Designing a minibinder for endoribonuclease YbeY

The starting design is a helical minibinder of 89 residues that rests its third and fourth helices against the target, endoribonuclease YbeY from Gammaproteobacteria. All structures and effects on binding described here come from computer prediction, with no laboratory measurement behind them.

Target sequence: MESLVLEVQRVTESSVEIPADEDFRRWVEAALPRNSEPVELVVRLVDEAESRQLNRDYRGKDGPTNVLSFPFEAPPQVPLPLLGDLVICVQVVVREATEQGKEPRAHWAHMVIHGVLHLLGYDHQEGAQAQRMESEEREILRGLDFSDPYDDEA

Starting binder sequence: RRRRRWEFLRLLLDRFRPFRDDDGDGLEFIIERFVEARDEGEITSRDAYREIWLYFLKEEFQAEDEEERERIEEEREEFFEELFERFEQ

Structure prediction before any mutation:
């Protein structure tokens, strides 16, 4: 009895190693509330050009970024249980893992979980809210046997 | 294919900007294009709702002021009402 419809869109042309669809599914499911209503979610894997364009168009910022979260909040009459879209820039995630000395799979998992928590309404902008979000991320990652992403600062 | 059809539909949304000019012809024209694409199997209702939401999210973010943002929001609601009726028949 499956409550998640996950679509992974691999539009990147990069040759770097990217997690399998099963990995994305496992990580998204780990971040969802237990016994959640059926939901749909899109993970779109893009290159820097598309990330840069979206970051400018939706955030007013220059340059590509690791993850953009777009919650779906359409009018109530629309019968679509879509949580939203995550747009992940492959090159930024891989570069960050290298620069921060993190295992690539652990960094990928963290980015996905971070994005899902944003779609669920977590806020990372204020101290108390950021602490709650980071605590949730740590707990989810620990349950997946990954190390604490906030444990070390290089 | 389906990806190219989506790019065309997105361009139609941008090109006609029916919601800024209060042009009823633009709304009907675009909705007919989405219905045609759905009927031909080129897109799904799910993907149409998703892409249209993303289009309006961008337009509302880029609005010049609160008055324009509210106008776009009203147009978004009208668009979804009409699309829902056409898709869920």
């Amino acid at each position: 009895m499956e409550s998640l419809v996950l679509e992974v869109q691999r539009v990147t042309e990069s040759s770097v190693e990217i997690p399998a669809d099963e990995d994305f599914r496992r990580w998204v499911e780990a971040a969802l509330p237990r016994n959640s209503e059926p939901v749909e979610l899109v993970v779109r894997l893009v290159d820097e050009a598309e990330s840069r364009q979206l970051n400018r168009d939706y955030r007013g910022k220059d340059g590509p970024t690791n993850v953009l979260s777009f919650p779906f909040e359409a009018p109530p009459q629309v019968p679509l249980p879509l949580l939203g879209d995550l747009v992940i820039c492959v090159q930024v995630v891989v570069r960050e893992a290298t620069e921060q000395g993190k295992e690539p799979r652990a960094h990928w998992a963290h980015m996905v979980i971070h994005g899902v928590l944003h779609l669920l309404g977590y806020d990372h902008q204020e101290g108390a809210q950021a602490q709650r979000m980071e605590s949730e991320e740590r707990e989810i990652l620990r349950g997946l046997d990954f190390s604490d992403p906030y444990d070390d600062e290089a | 294919r389906r990806r190219r059809r989506w790019e065309f539909l997105r361009l139609l949304l941008d090109r006609f900007r029916p919601f800024r000019d209060d042009d009823g012809d633009g709304l009907e024209f675009i909705i007919e294009r989405f219905v045609e694409a759905r009927d031909e199997g080129e897109i799904t209702s799910r993907d149409a709702y998703r892409e249209i939401w993303l289009y309006f999210l961008k337009e509302e973010f880029q609005a010049e002021d609160e008055e324009e943002r509210e106008r776009i929001e009203e147009e978004r609601e009208e668009f979804f009402e009409e699309l829902f009726e056409r898709f869920e028949q």

On binder helix 3, Arg46 and Arg50 form salt bridges with acidic residues on the target's strands, while Leu57, Lys58 and Phe61 gather around target Tyr58. Binder Trp53, with Phe80 and Phe84 of helix 4, lies along a largely nonpolar target loop that begins at Phe72. Each trial mutates the baseline, meaning the best binder so far.

Is the L57V, E77Y variant predicted to strengthen or weaken binding? It is predicted to weaken it, so the baseline stays. Binder Val57 still meets target Tyr58, and Tyr77 settles against target Pro75, which the glutamate only grazed. Elsewhere, contacts with target Val78 and Leu82 disappear while others form, leaving no clear cause.

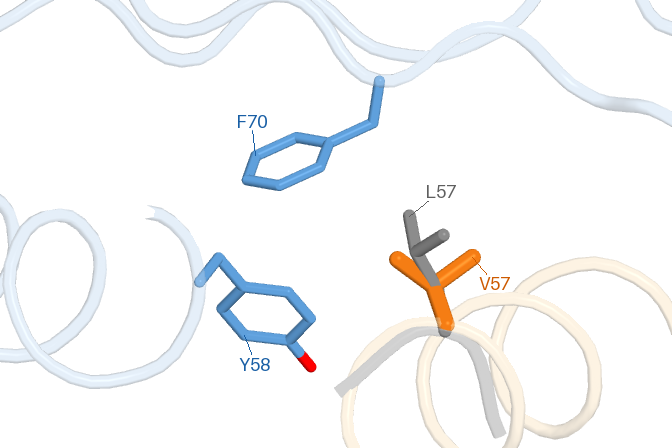
Close-up of L57V, with the old side chain in gray, the new one in orange, and target Tyr58 and Phe70 in blue. Throughout, dashed lines are the polar contacts of just the one model drawn; the description keeps to bonds found in a majority of the models.

Is the binder improved by R46H, W53L, L54F and F80S? It appears not; predicted binding is far worse, and the set is dropped. The original residues pair with target Glu7 and Glu40, cover Phe70 and line the loop. The variant cannot be placed reliably on the target, so its contacts are unknown. Disturbing so much of the interface at once may be the cause.

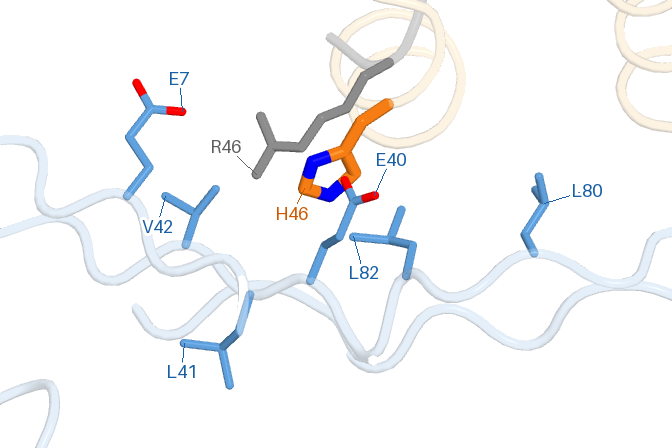
R46H beside target Glu7, Glu40, Leu80 and Leu82.

After L54R, E77R, F80Y and F84A, does predicted binding go down? Yes, it does, and none is kept. Binder Arg54 adds a salt bridge to target Asp85, but Arg77 finds no lasting partner. Tyr80 and Ala84 retain only target Pro75 and Gln77, giving up Ala74, Val78 and Pro79. Reduced cover of the nonpolar loop plausibly outweighs the new charge pair.

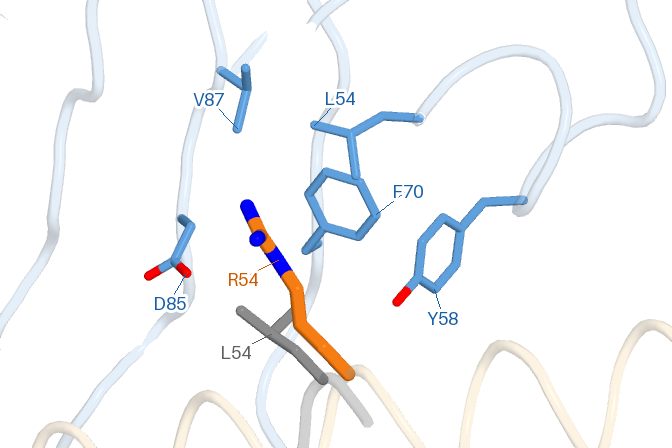
Binder mutation L54R near target Tyr58, Phe70 and Asp85.

Are F16L, E81I and F84Y expected to strengthen or weaken binding? They are expected to strengthen it, and they enter the baseline. On helix 4, Glu81 only brushed target Gln77, whereas Ile81 rests on both Pro75 and Gln77. Binder Tyr84 keeps target Val78 and Pro79 and trades Gln77 for Leu80. Leu16, on helix 1, stays outside the interface. A nonpolar side chain at 81 probably suits this proline-rich loop better than a charge, though its share cannot be separated out.

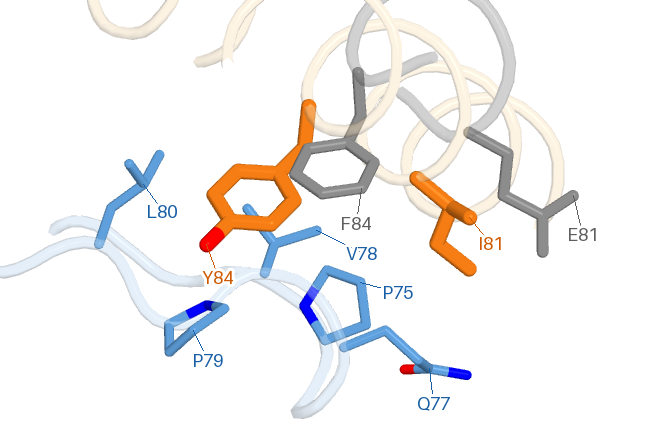
F84Y and E81I along target Pro75, Gln77, Val78, Pro79 and Leu80.

Do D25A, W53S, L54M and F80M improve the binder? It appears so; predicted binding strengthens, and all four carry forward. The bulky Trp53 lay across target Pro71, Phe72 and Glu73. Ser53 keeps the Phe72 contact and hydrogen bonds to the Glu73 backbone. Binder Met54 preserves leucine's backbone hydrogen bond to target Tyr58 and its contact with Phe70, and now also packs against Tyr58. Met80 stays on target Phe72, and Ala25 on helix 2 has no steady contact. A small polar group may suit the loop's exposed backbone, while flexible methionines may fit well around aromatic rings.

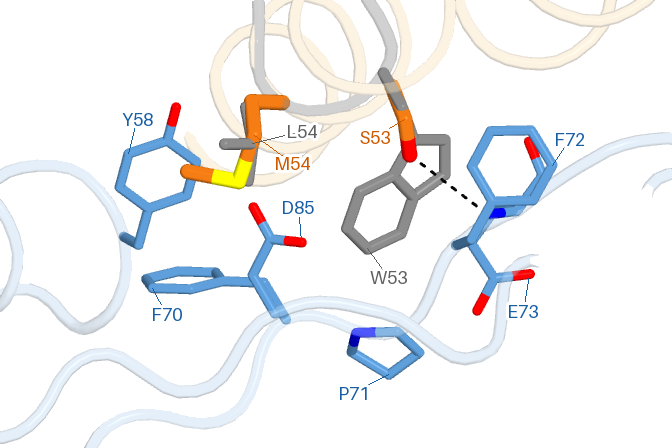
W53S and L54M with target Tyr58, Phe70, Pro71, Phe72 and Glu73.

With R50I, L57F and F61K, does predicted binding fall? Yes, it falls sharply, and the baseline stands. Binder Arg50 paired with target Glu7 and leaned on Val42, while Phe61 spanned target Asp57 through Gly60. Their replacements hardly reach the target. Phe57 adds target Pro71 to leucine's contacts, but that seems too little to offset a lost salt bridge and a broad aromatic contact.

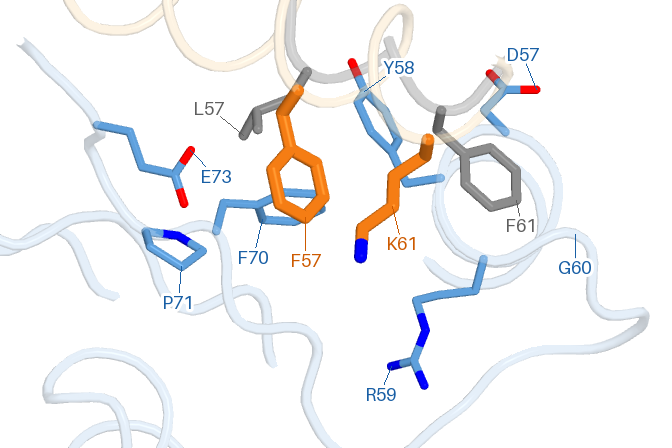
L57F and F61K with target Asp57 through Gly60, Phe70 and Pro71.

Is the K58F, R76N variant predicted to bind more strongly or more weakly? More weakly, so it is set aside. Binder Phe58 lies against target Asp57 and Tyr58 as lysine did, but cannot form its salt bridge to Asp57. On helix 4, the shorter Asn76 loses arginine's packing and backbone hydrogen bond with target Glu73. Either loss could account for the result.

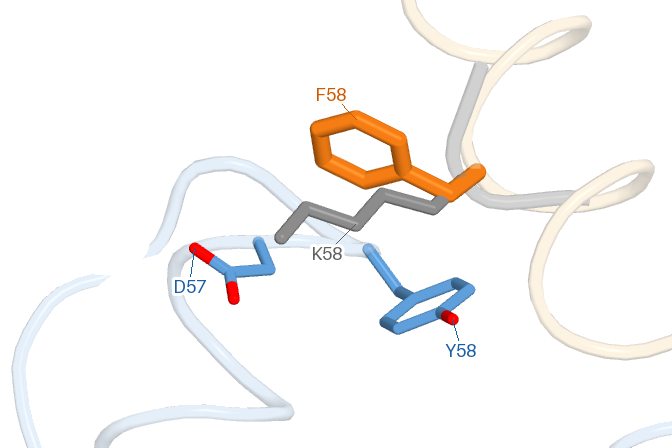
Binder mutation K58F next to target Asp57 and Tyr58.

Is the design improved by Y49L, R50K, K58L and E77S? It appears not; computed binding worsens, and these are discarded. Binder Leu49 keeps target Phe72 and Leu80, and Ser77 keeps Pro75. Lys50 exchanges target Glu7 and Val42 for Asp85 and Leu82, while Leu58 forfeits the salt bridge to target Asp57. That loss recurs from the previous trial, suggesting that packing alone is insufficient at binder position 58.

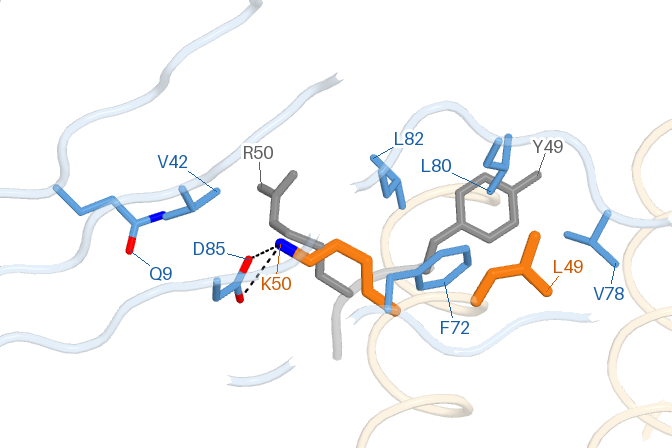
R50K and Y49L among target Val42, Phe72, Leu80, Leu82 and Asp85.

After R46K, L57S and R76P, does modelled binding drop? Yes, by a large margin, so the baseline is unchanged. Binder Lys46 maintains the salt bridge to target Glu40 but leaves Leu82. Ser57 seems too short to cover target Tyr58 and Phe70 as leucine did. Pro76 loses the hold on target Glu73 and, lacking a backbone amide hydrogen, may also distort helix 4.

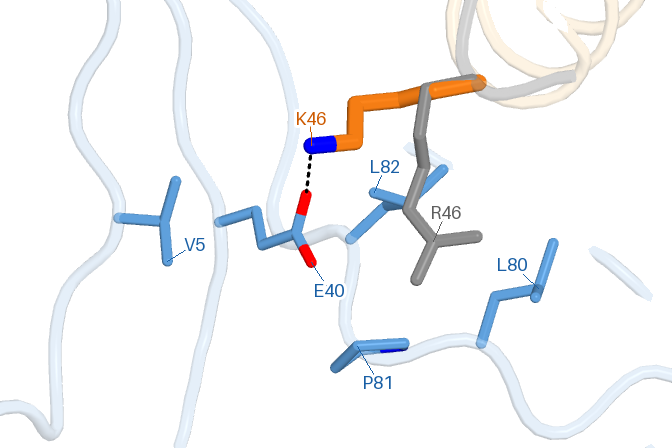
R46K beside target Glu40, Leu80 and Leu82.

Are I30V, R46S, Y49M and E88R predicted to strengthen or weaken binding? Neither; it stays about the same, and they are not adopted. Binder Ser46 gives up the salt bridge to target Glu40, while Met49 takes over tyrosine's contacts with target Phe72 and Leu80. Val30 on helix 2 and Arg88 on helix 4 have no stable target partners. The salt bridge may be dispensable, although new packing elsewhere could mask its loss.

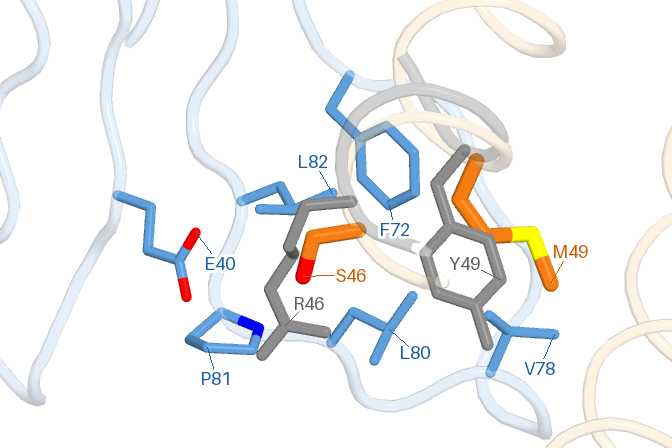
Y49M and R46S with target Glu40, Phe72, Leu80 and Leu82.

Do F61M and Y84W make a better binder? Apparently not; predicted binding weakens, and neither is retained. Binder Trp84 meets target Val78, Pro79 and Leu80 just as tyrosine did. Met61, however, only skims target Tyr58, where phenylalanine covered Asp57 through Gly60, and binder Gln62 loses its hydrogen bond to the Asp57 backbone. The missing flat ring at 61 is the likelier cause.

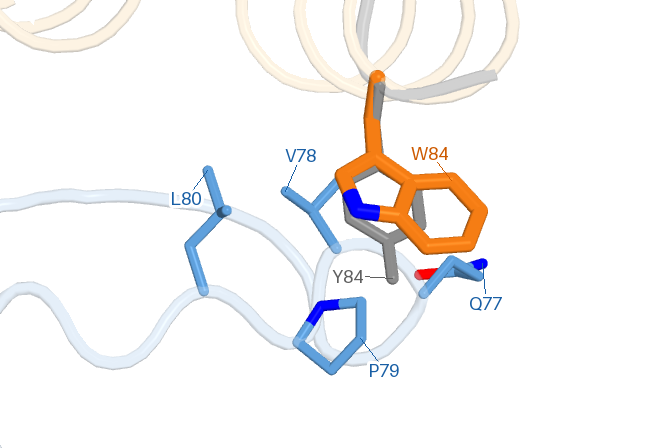
Y84W against target Gln77, Val78, Pro79 and Leu80.

With R76Q and M80K, does predicted binding decline? Yes, it declines, and the baseline holds. Binder Lys80 keeps methionine's contact with target Phe72, reaches Pro75 and hydrogen bonds to the backbone of Phe72 and Glu73. Gln76, though, lets go of target Glu73. Losing the arginine, or placing a charge against nonpolar loop residues, may cost more than the new bonds return.

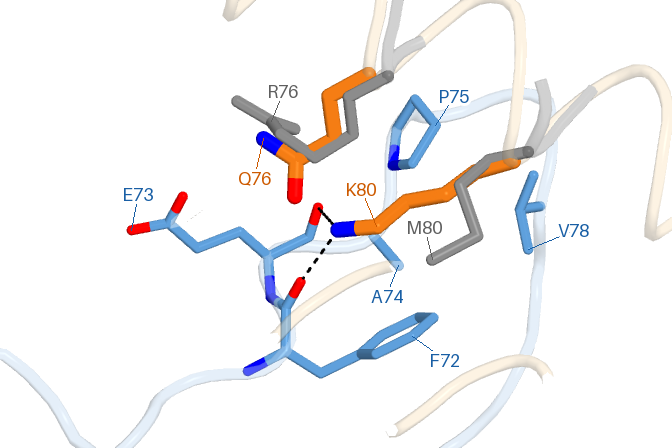
M80K and R76Q beside target Phe72, Glu73, Ala74 and Pro75.

Is the Y49M, L57K variant predicted to strengthen or weaken binding? It is predicted to strengthen it, and becomes the baseline. Like leucine, binder Lys57 lies against target Tyr58 and Phe70, but it also packs against Pro71, hydrogen bonds to that residue's backbone and forms a salt bridge with Glu73. Its long carbon chain and charged tip seem well matched to an aromatic patch with an acidic edge. Met49 simply keeps target Phe72 and Leu80, so Lys57 is the more plausible contributor, though it is not tested alone.

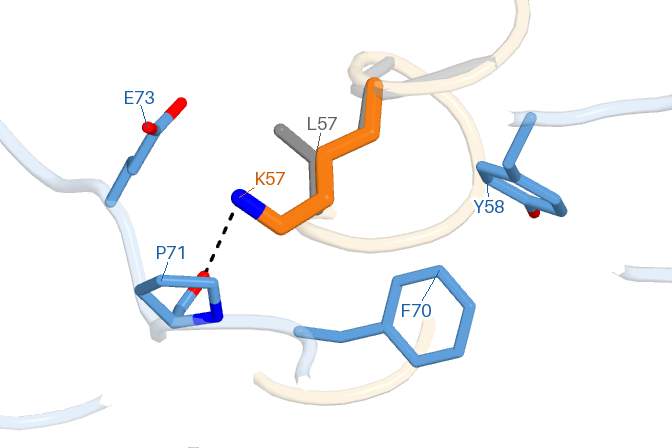
L57K with target Tyr58, Phe70, Pro71 and Glu73.

Is the binder improved by R2A, R3E and W6R? It appears not; modelled binding worsens, and they are left out. These helix 1 positions make no consistent contact with the target before or after, so the contacts do not explain the result.

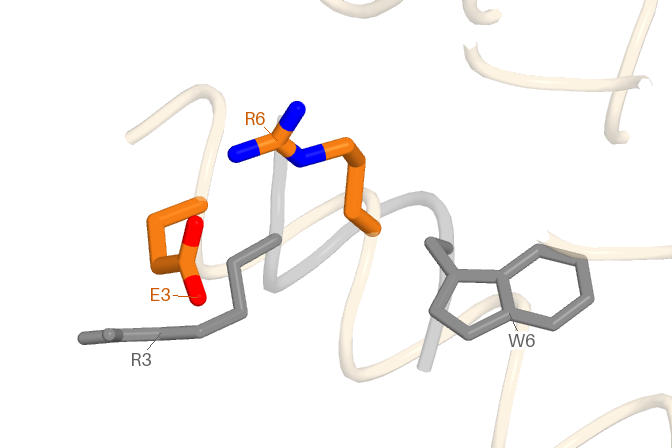
R3E and W6R, with no target residue near enough to be drawn.

After R3E and R46S, does predicted binding go down? No, it stays about level, and the baseline is kept. Binder position 3 remains off the interface. Ser46 loses arginine's salt bridge to target Glu40 and most of its contact with Leu80 and Leu82, again suggesting that this position contributes less than its contacts imply.

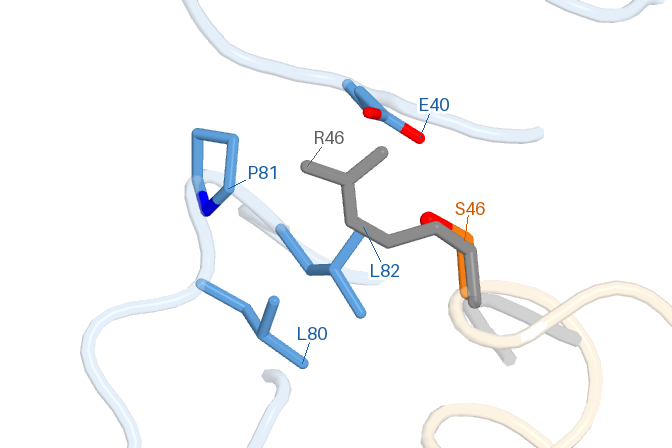
R46S near target Glu40, Leu80, Pro81 and Leu82.

The best design overall carries F16L, D25A, Y49M, W53S, L54M, L57K, F80M, E81I and F84Y. It is predicted to bind far better than the starting design, and its interface is modelled with confidence.

Final binder sequence: RRRRRWEFLRLLLDRLRPFRDDDGAGLEFIIERFVEARDEGEITSRDAMREISMYFKKEEFQAEDEEERERIEEEREEFMIELYERFEQ

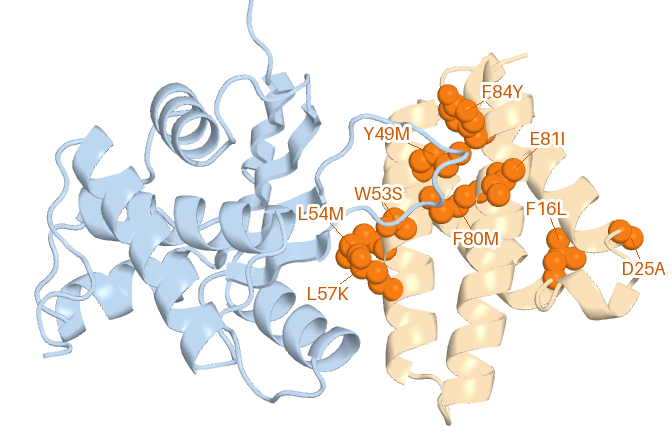
The whole final complex, with the target in pale blue, the binder in pale orange and side chains that differ from the start as orange spheres.

What does this target want from a binder? Because the mutations come in groups, each preference is an inference. On binder helix 3, the predictions favor Met54 and an aromatic Phe61 around target Tyr58, with Lys57 reaching across to target Glu73. They also favor positive side chains at 50 and 58: arginine facing the target's acidic strands, and lysine paired with target Asp57. Along the target loop, they favor a small, polar Ser53 and a long Arg76 for hydrogen bonds to the Glu73 backbone, with binder Met49, Met80, Ile81 and Tyr84 covering the nonpolar surface. Binder position 46 appears to tolerate serine, and 49 accepts tyrosine as well.

The predictions disfavor designs that remove the ring at 61, neutralize 58, shorten 57, or replace the arginines at 50 and 76. Small side chains at 80 or 84 and proline within helix 4 also appear only in designs predicted to bind more weakly.